# Mutating a nanobody against a methylated-DNA--[protein]-cysteine S-methyltransferase

The surface this nanobody covered was a patch of helices and loops on methylated-DNA--[protein]-cysteine S-methyltransferase, a DNA repair protein, here from Actinomycetaceae. It combined exposed leucines with serines, prolines and several basic side chains. Both structures and binding changes came from computation, and nothing was measured at the bench.

Target sequence: MLTWTTTSSPLGELMLMATEKGIVRVAFEREGFGAVRERVARALGAGLVEDARPFAEAESQLDGYWSAGRRAFDLPLDWSLTSGFHGEVERLLPSIPYGETLTYSRLAALAGRPKAHRAAASACARNPLPIIVPCHRVTRRDGGLGGYLGGIDAKRFLLDLEKAATR

Starting nanobody: EVQLVESGGGLVQPGGSLRLSCAASGFTISDYIMAWYRQAPGKGRELVAGIFDDGILIYADSVKGRFTISRDNAKNTLYLQMNSLRPEDTAVYYCAAHNDRYSGSSGELHWGQGTLVTVSS

This is the structural model for those sequences.
Amino acid sequence: MLTWTTTSSPLGELMLMATEKGIVRVAFEREGFGAVRERVARALGAGLVEDARPFAEAESQLDGYWSAGRRAFDLPLDWSLTSGFHGEVERLLPSIPYGETLTYSRLAALAGRPKAHRAAASACARNPLPIIVPCHRVTRRDGGLGGYLGGIDAKRFLLDLEKAATR
Amino acid sequence: EVQLVESGGGLVQPGGSLRLSCAASGFTISDYIMAWYRQAPGKGRELVAGIFDDGILIYADSVKGRFTISRDNAKNTLYLQMNSLRPEDTAVYYCAAHNDRYSGSSGELHWGQGTLVTVSS
């Protein structure tokens, strides 16, 4: 059974999805919430129920993050939508300190495949849990932001929020 | 010849401390990304902590606040101070060195042989 809700943020509406194991998906409005729900339901073979009640703690932690009072999330996560090298890369992302960044090549190196920077970039671009799993903290070696599921303005916003809070 | 030699593993009670060392030869550790990984029985290898050539530090969430990575460039040695040890920290700990620089699209990656840490009462 997949539960879902939408919640307000400085980045616009976000959709949260969860299984019994935890949060499985965070989506930006630009992704098309209906299409995302159908894709996740198909991938997991689960029915959909709109219910905000399971997300009260996640919404509270997001509020703390937006106010710069919270720097890390402590939420149960369901990693079912990712596997293999992509999953290995995505599990490393929380290790990047709040307010800091790594390059895609440095992330690939830490994942044990130093030649695989393009695959690391793909893993970041396909991260099903943005914000909570901080793929926004990975950038190009030349200083460019690279891609981001929520768009480059959203990525810039998240990086600026974190940098301002660590001054 | 490039070598990484870990030492300092052993048996310790929960709540105890150990300091791991990784002596490097054949290269200068300050030019490389240095990291500690661990592998528990039946599990995959996971990152514990890393220190970059520019001094940025990273830690796995499970060890933040308990473990400290450091290096002594004069001794060409990487360290991992492990405090408040838990049974879940039991693993073989590996030192690794690599850089993300390309020469023909390949980075260098070197591993030590590992040192066993057992946390048990």

Numbering runs sequentially along each chain, not by an antibody scheme.

At the start, the binder's Leu47, Phe52 and Ile58 together covered target Leu92, Leu102 and Leu110. Binder Asp53 and Asp54 formed salt bridges with target Arg106, and binder Asp100 paired with target Arg141. Each candidate was built on the current lead and compared with it.

## G107A

G107A in CDR3 left predicted binding about the same. Glycine had only grazed target Pro114 and Lys115, whereas alanine's methyl group rested against both. The extra contact brought no clear benefit, so the mutation was not kept.

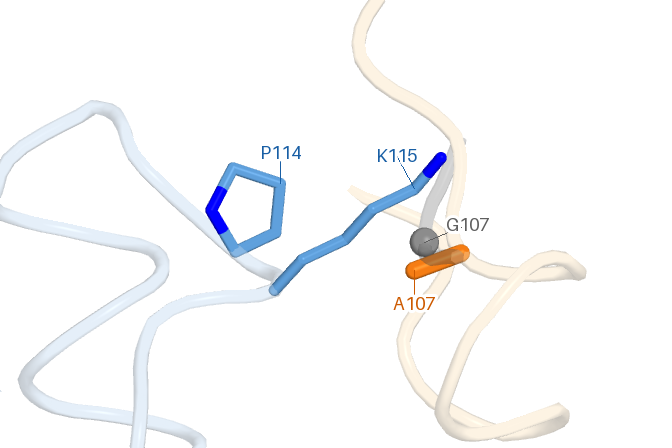
G107A beside target Pro114 and Lys115, with the old side chain gray, the new one orange and target residues blue. Each close-up shows one of several predicted models, with close polar atoms joined by dashes; some don't hold up in repeat predictions, and the text doesn't count them.

## L57T/Y102R

With L57T in CDR2 and Y102R in CDR3, computed binding held roughly level. Binder position 57 skimmed target Pro97 either way. Arg102 kept the tyrosine's faint contact with target Ser105 and added one with target Arg141. Both positions appeared peripheral, and neither mutation was retained.

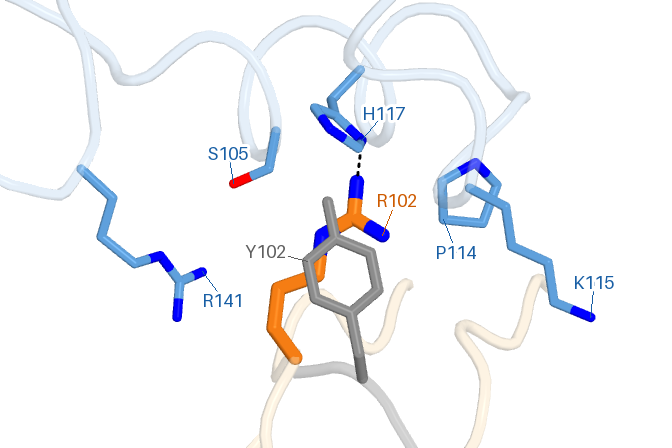
Y102R with target Ser105, Pro114, Lys115, His117 and Arg141.

## D100N

D100N in CDR3 was predicted to weaken binding. Asparagine is close to aspartate in shape but lacks the charge that had paired with target Arg141. Losing that salt bridge was a plausible cause, although the new complex was too uncertain for its contacts to be read.

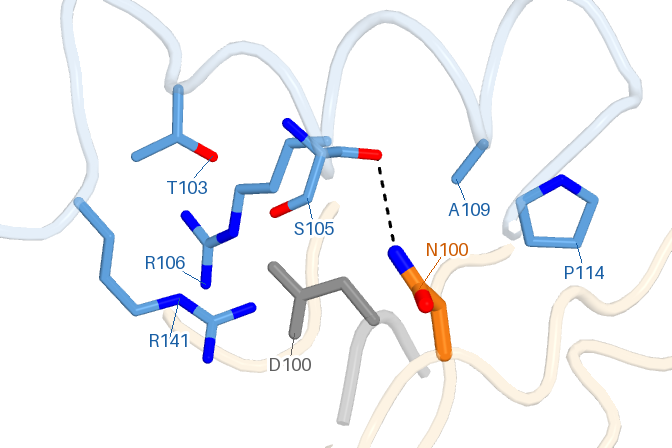
D100N among target residues including Ser105, Arg106 and Arg141.

## S106D

S106D in CDR3 made little difference by the score and was set aside. Like serine, aspartate only brushed target Lys115, forming no salt bridge despite the opposite charges. Elsewhere, binder Lys64 lost its hydrogen bond to the backbone of target Pro94.

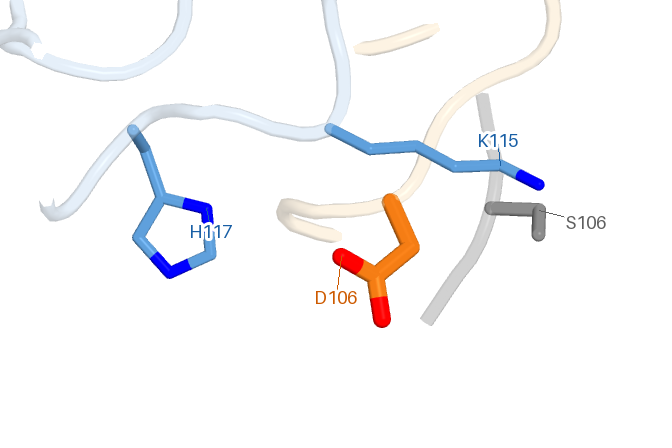
S106D with target Lys115 and His117.

## L109D

Computed binding went down with L109D in CDR3. Leucine had leaned on target Pro114, while aspartate sat against target Gly112, and binder Lys64 again lost its hydrogen bond. Neither of these target residues offers a positive charge, so a carboxylate may have been costly to place there.

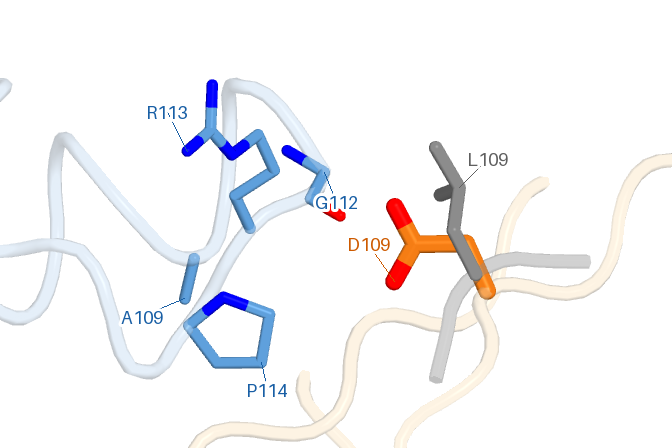
L109D near target Gly112, Arg113 and Pro114, with the old binder overlaid on the new pose.

## L57V

Predicted binding was essentially unchanged by L57V in CDR2. Valine, like leucine and threonine, hardly reached target Pro97, which suggested a tolerant position. The starting nanobody remained the current lead.

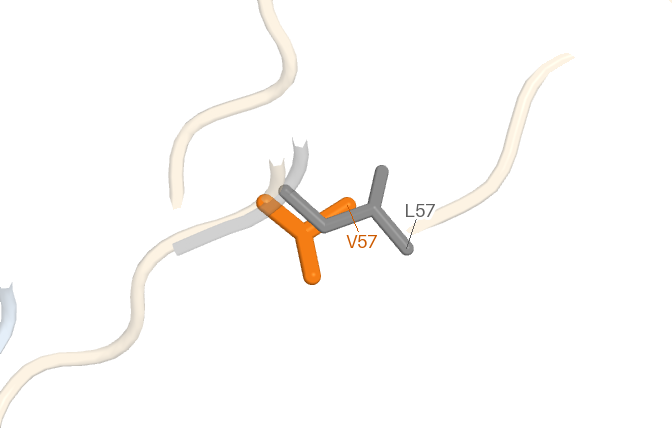
L57V, with no target residue near enough to be drawn.

## I56L

I56L in CDR2 was predicted to strengthen binding, and this candidate became the current lead. Isoleucine had made glancing contact with target Glu100 and Arg106, whereas leucine settled against Glu100. Moving the branch one carbon farther from the backbone probably let the same hydrophobic volume fit the glutamate's side chain better.

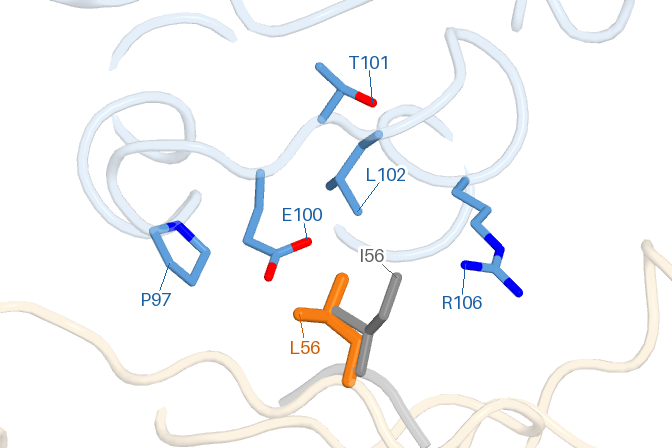
I56L with target Pro97, Glu100, Thr101, Leu102 and Arg106.

## F52Y

F52Y in CDR2 made predicted binding much weaker. Phenylalanine had nestled against target Leu102, Arg106 and Leu110, but the tyrosine variant could not be placed reliably. One reading is that this largely nonpolar site had neither room nor a partner for the added hydroxyl.

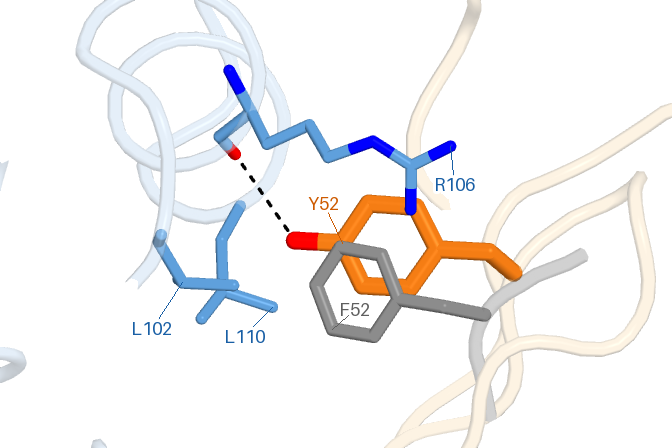
F52Y with target Leu102, Arg106 and Leu110.

## L109S

With L109S in CDR3, computed binding went up sharply, and the mutation joined I56L in the current lead. Leucine had pressed on target Gly112 and Pro114, which serine scarcely met. Binder Ile33 gained packing against target Arg106, while binder Ile58 lost its packing against target Pro97. A small, neutral side chain may have let the nanobody seat better without the charge that aspartate had brought.

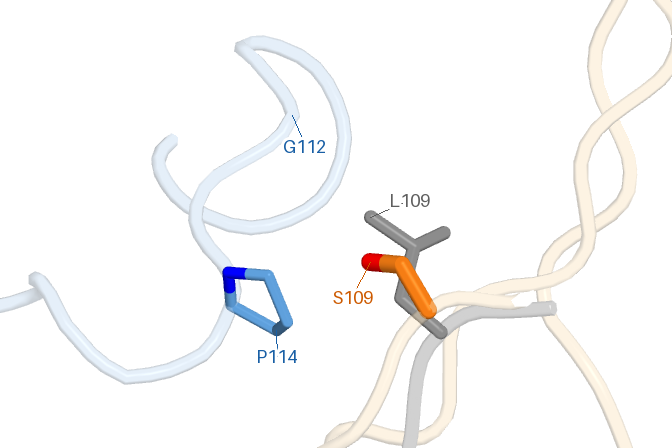
L109S beside target Gly112 and Pro114.

## D54N/D100S

The candidate carrying D54N in CDR2 and D100S in CDR3 was far inferior by the score. Binder Asp54 had formed a salt bridge with target Arg106, but asparagine held no stable contact. In the current lead, Asp100 hydrogen-bonded to target Ser105, lay against Arg106 and used its backbone to bond with Arg141, whereas serine only grazed the two arginines. Removing two acids from a basic patch probably hurt, though their shares could not be separated.

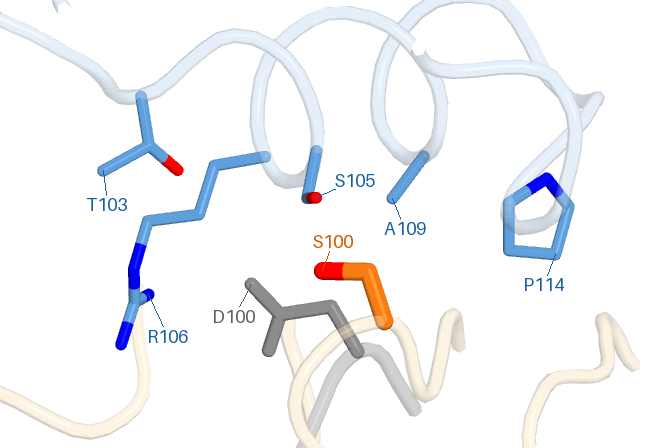
D100S with target Thr103, Ser105, Arg106, Ala109 and Pro114.

## I58V/E108L

The candidate carrying I58V in CDR2 and E108L in CDR3 was superior by the score, and both mutations entered the current lead. Valine preserved isoleucine's contacts with target Ser95 and Leu110. Binder Glu108 had hardly reached target Pro114, while leucine lay against target Lys115, whose long hydrocarbon stem can suit a nonpolar neighbor. Binder Leu47 also regained packing against target Leu110. Neither mutation was tested alone, so the credit belonged to the pair.

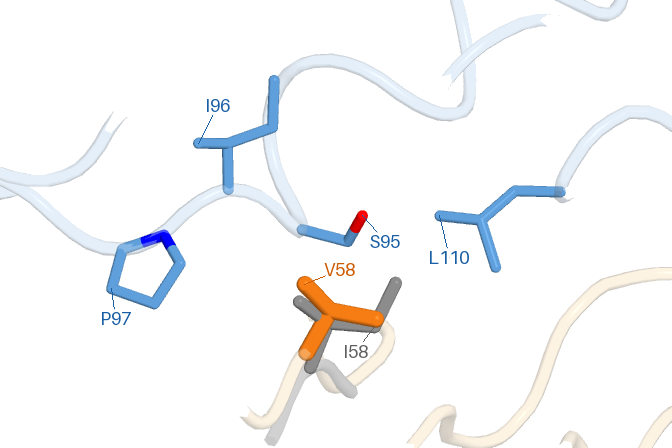
I58V with target Ser95, Ile96, Pro97 and Leu110.

## F52N

F52N in CDR2 sent computed binding steeply down. Where the ring had covered target Leu102, Arg106 and Leu110, asparagine merely skimmed the first two. The nanobody shifted, and its Asp100 lost the hydrogen bond to target Ser105. A small amide apparently could not replace the broad hydrophobic face.

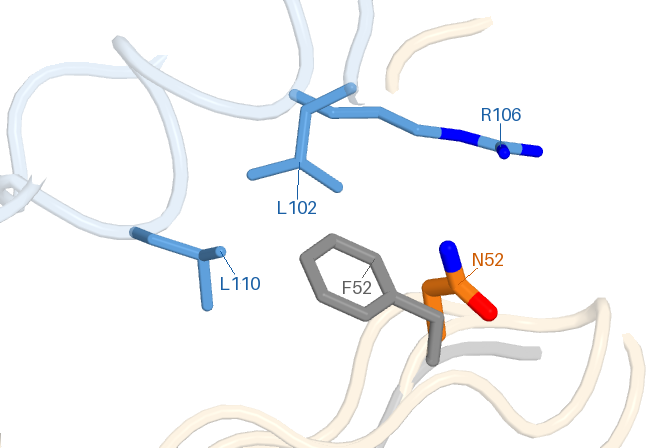
F52N with target Leu102, Arg106 and Leu110.

## F52D

Predicted binding was weaker with F52D. Aspartate gave up both target leucines but stayed against target Arg106 and formed a salt bridge with it, as did binder Asp100. Binder Ile33 and Leu56 picked up target Leu110 and Leu102 respectively, while binder Leu47 lost Leu110. These new contacts may explain why the setback was smaller than with asparagine or tyrosine.

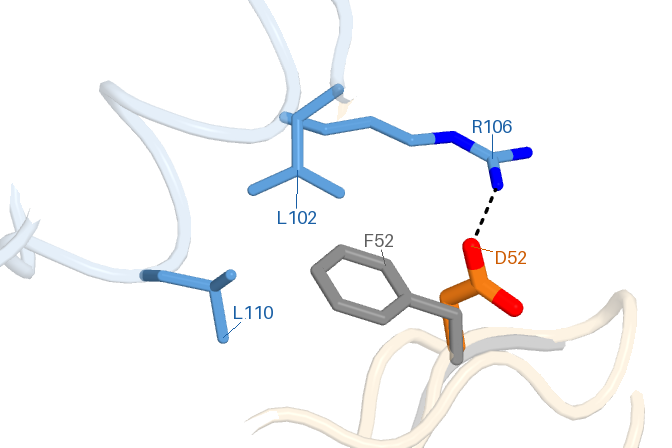
F52D with target Leu102, Arg106 and Leu110.

## V58Q

V58Q in CDR2 was predicted to weaken binding greatly. Glutamine kept valine's contacts with target Ser95 and Leu110, reached Leu102, and hydrogen-bonded to Ser95 and the Ile96 backbone. However, binder Leu56 came off target Glu100, and binder Asp100 lost its bond to target Ser105. Accommodating a longer, polar side chain seemed to cost more than its new bonds returned.

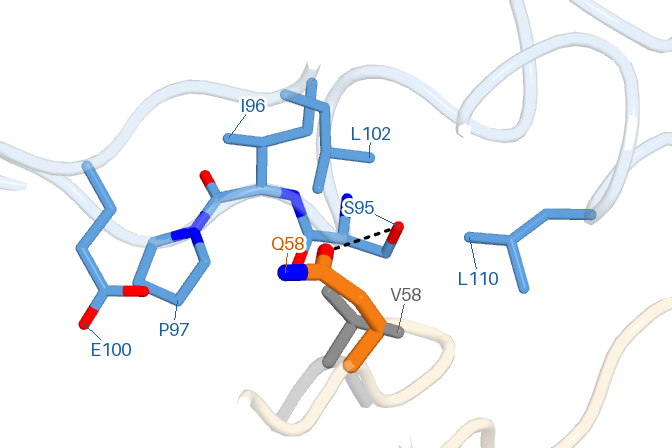
V58Q among target residues including Ser95, Ile96, Leu102 and Leu110.

## S109I

Computed binding went down markedly with S109I in CDR3. Isoleucine restored the packing against target Gly112 and Pro114 that serine lacked, but binder Ile33 left target Arg106. Binder Asp100 traded its contacts with target Ser105 for a salt bridge to Arg106. As with leucine, bulk here appeared to interfere with seating elsewhere.

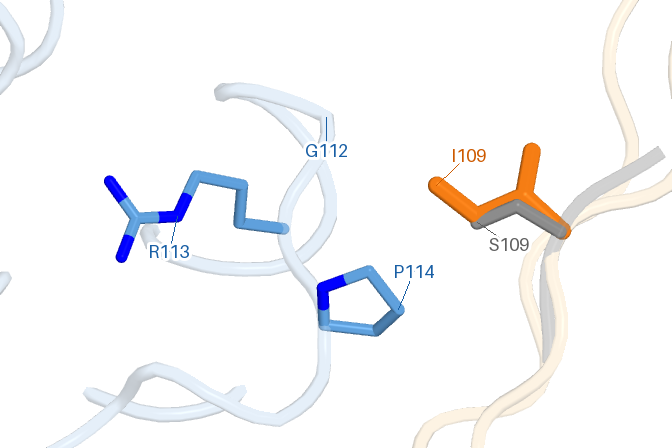
S109I beside target Gly112, Arg113 and Pro114.

## V58Y

V58Y in CDR2 was inferior by the score. Beyond valine's contacts, tyrosine reached target Leu92, Ile96 and Leu102 and hydrogen-bonded to the Leu92 backbone. Binder Asp61 gained contact with target Ser95, and binder His98 with target Pro114. Binder Leu56 again left target Glu100, which may have mattered, but the contacts did not fully explain the decline.

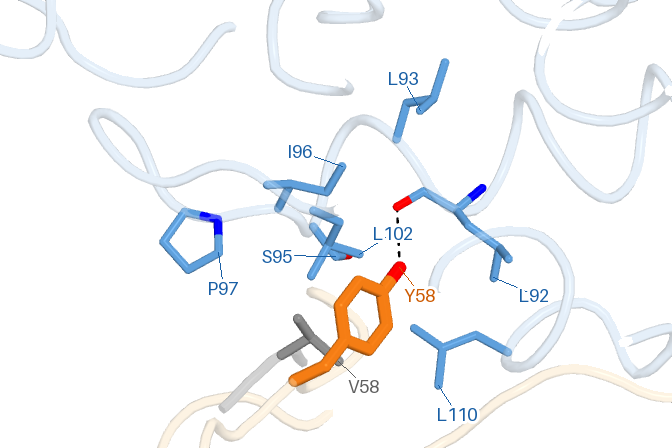
V58Y among target residues including Leu92, Ser95, Ile96, Leu102 and Leu110.

## What this target wants from a binder

The best design overall carried I56L/I58V/E108L/L109S. Its predicted binding was far stronger than the start's, and its interface was modelled with confidence.

Final nanobody: EVQLVESGGGLVQPGGSLRLSCAASGFTISDYIMAWYRQAPGKGRELVAGIFDDGLLVYADSVKGRFTISRDNAKNTLYLQMNSLRPEDTAVYYCAAHNDRYSGSSGLSHWGQGTLVTVSS

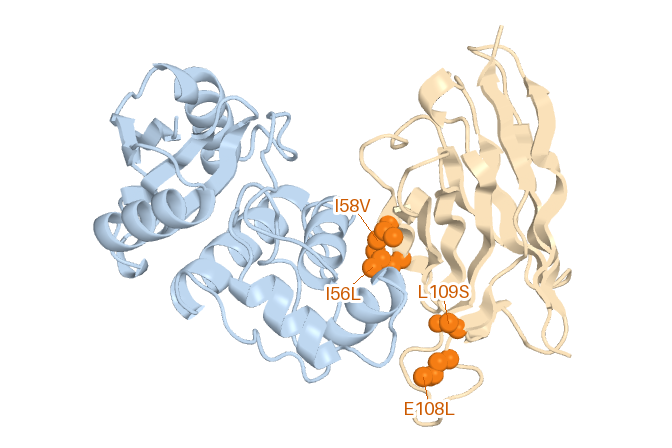
The whole final complex, with the target pale blue, the binder pale orange and side chains that differ from the start as orange spheres.

The predictions favor a hydrophobic center flanked by acids. Binder Phe52 covered target Leu102, Arg106 and Leu110, and it outperformed tyrosine, asparagine and aspartate. Binder Asp53 and Asp54 paired with target Arg106, while Asp100 engaged target Ser105 and Arg141. Of these acids, only Asp100 was tested alone. Binder Ile33, Tyr37, Leu47 and His98 added contacts along the same target helix as Arg106 but were never varied.

Around that center, the predictions favor leucine at binder position 56, a small neutral residue such as serine at 109, and compact Val58 together with Leu108. The mutations tried at binder positions 57, 102, 106 and 107 mattered little. The predictions argue against neutralizing the acids, making position 52 polar, putting glutamine or tyrosine at 58, or placing bulk or negative charge at 109, even when such a mutation adds contacts.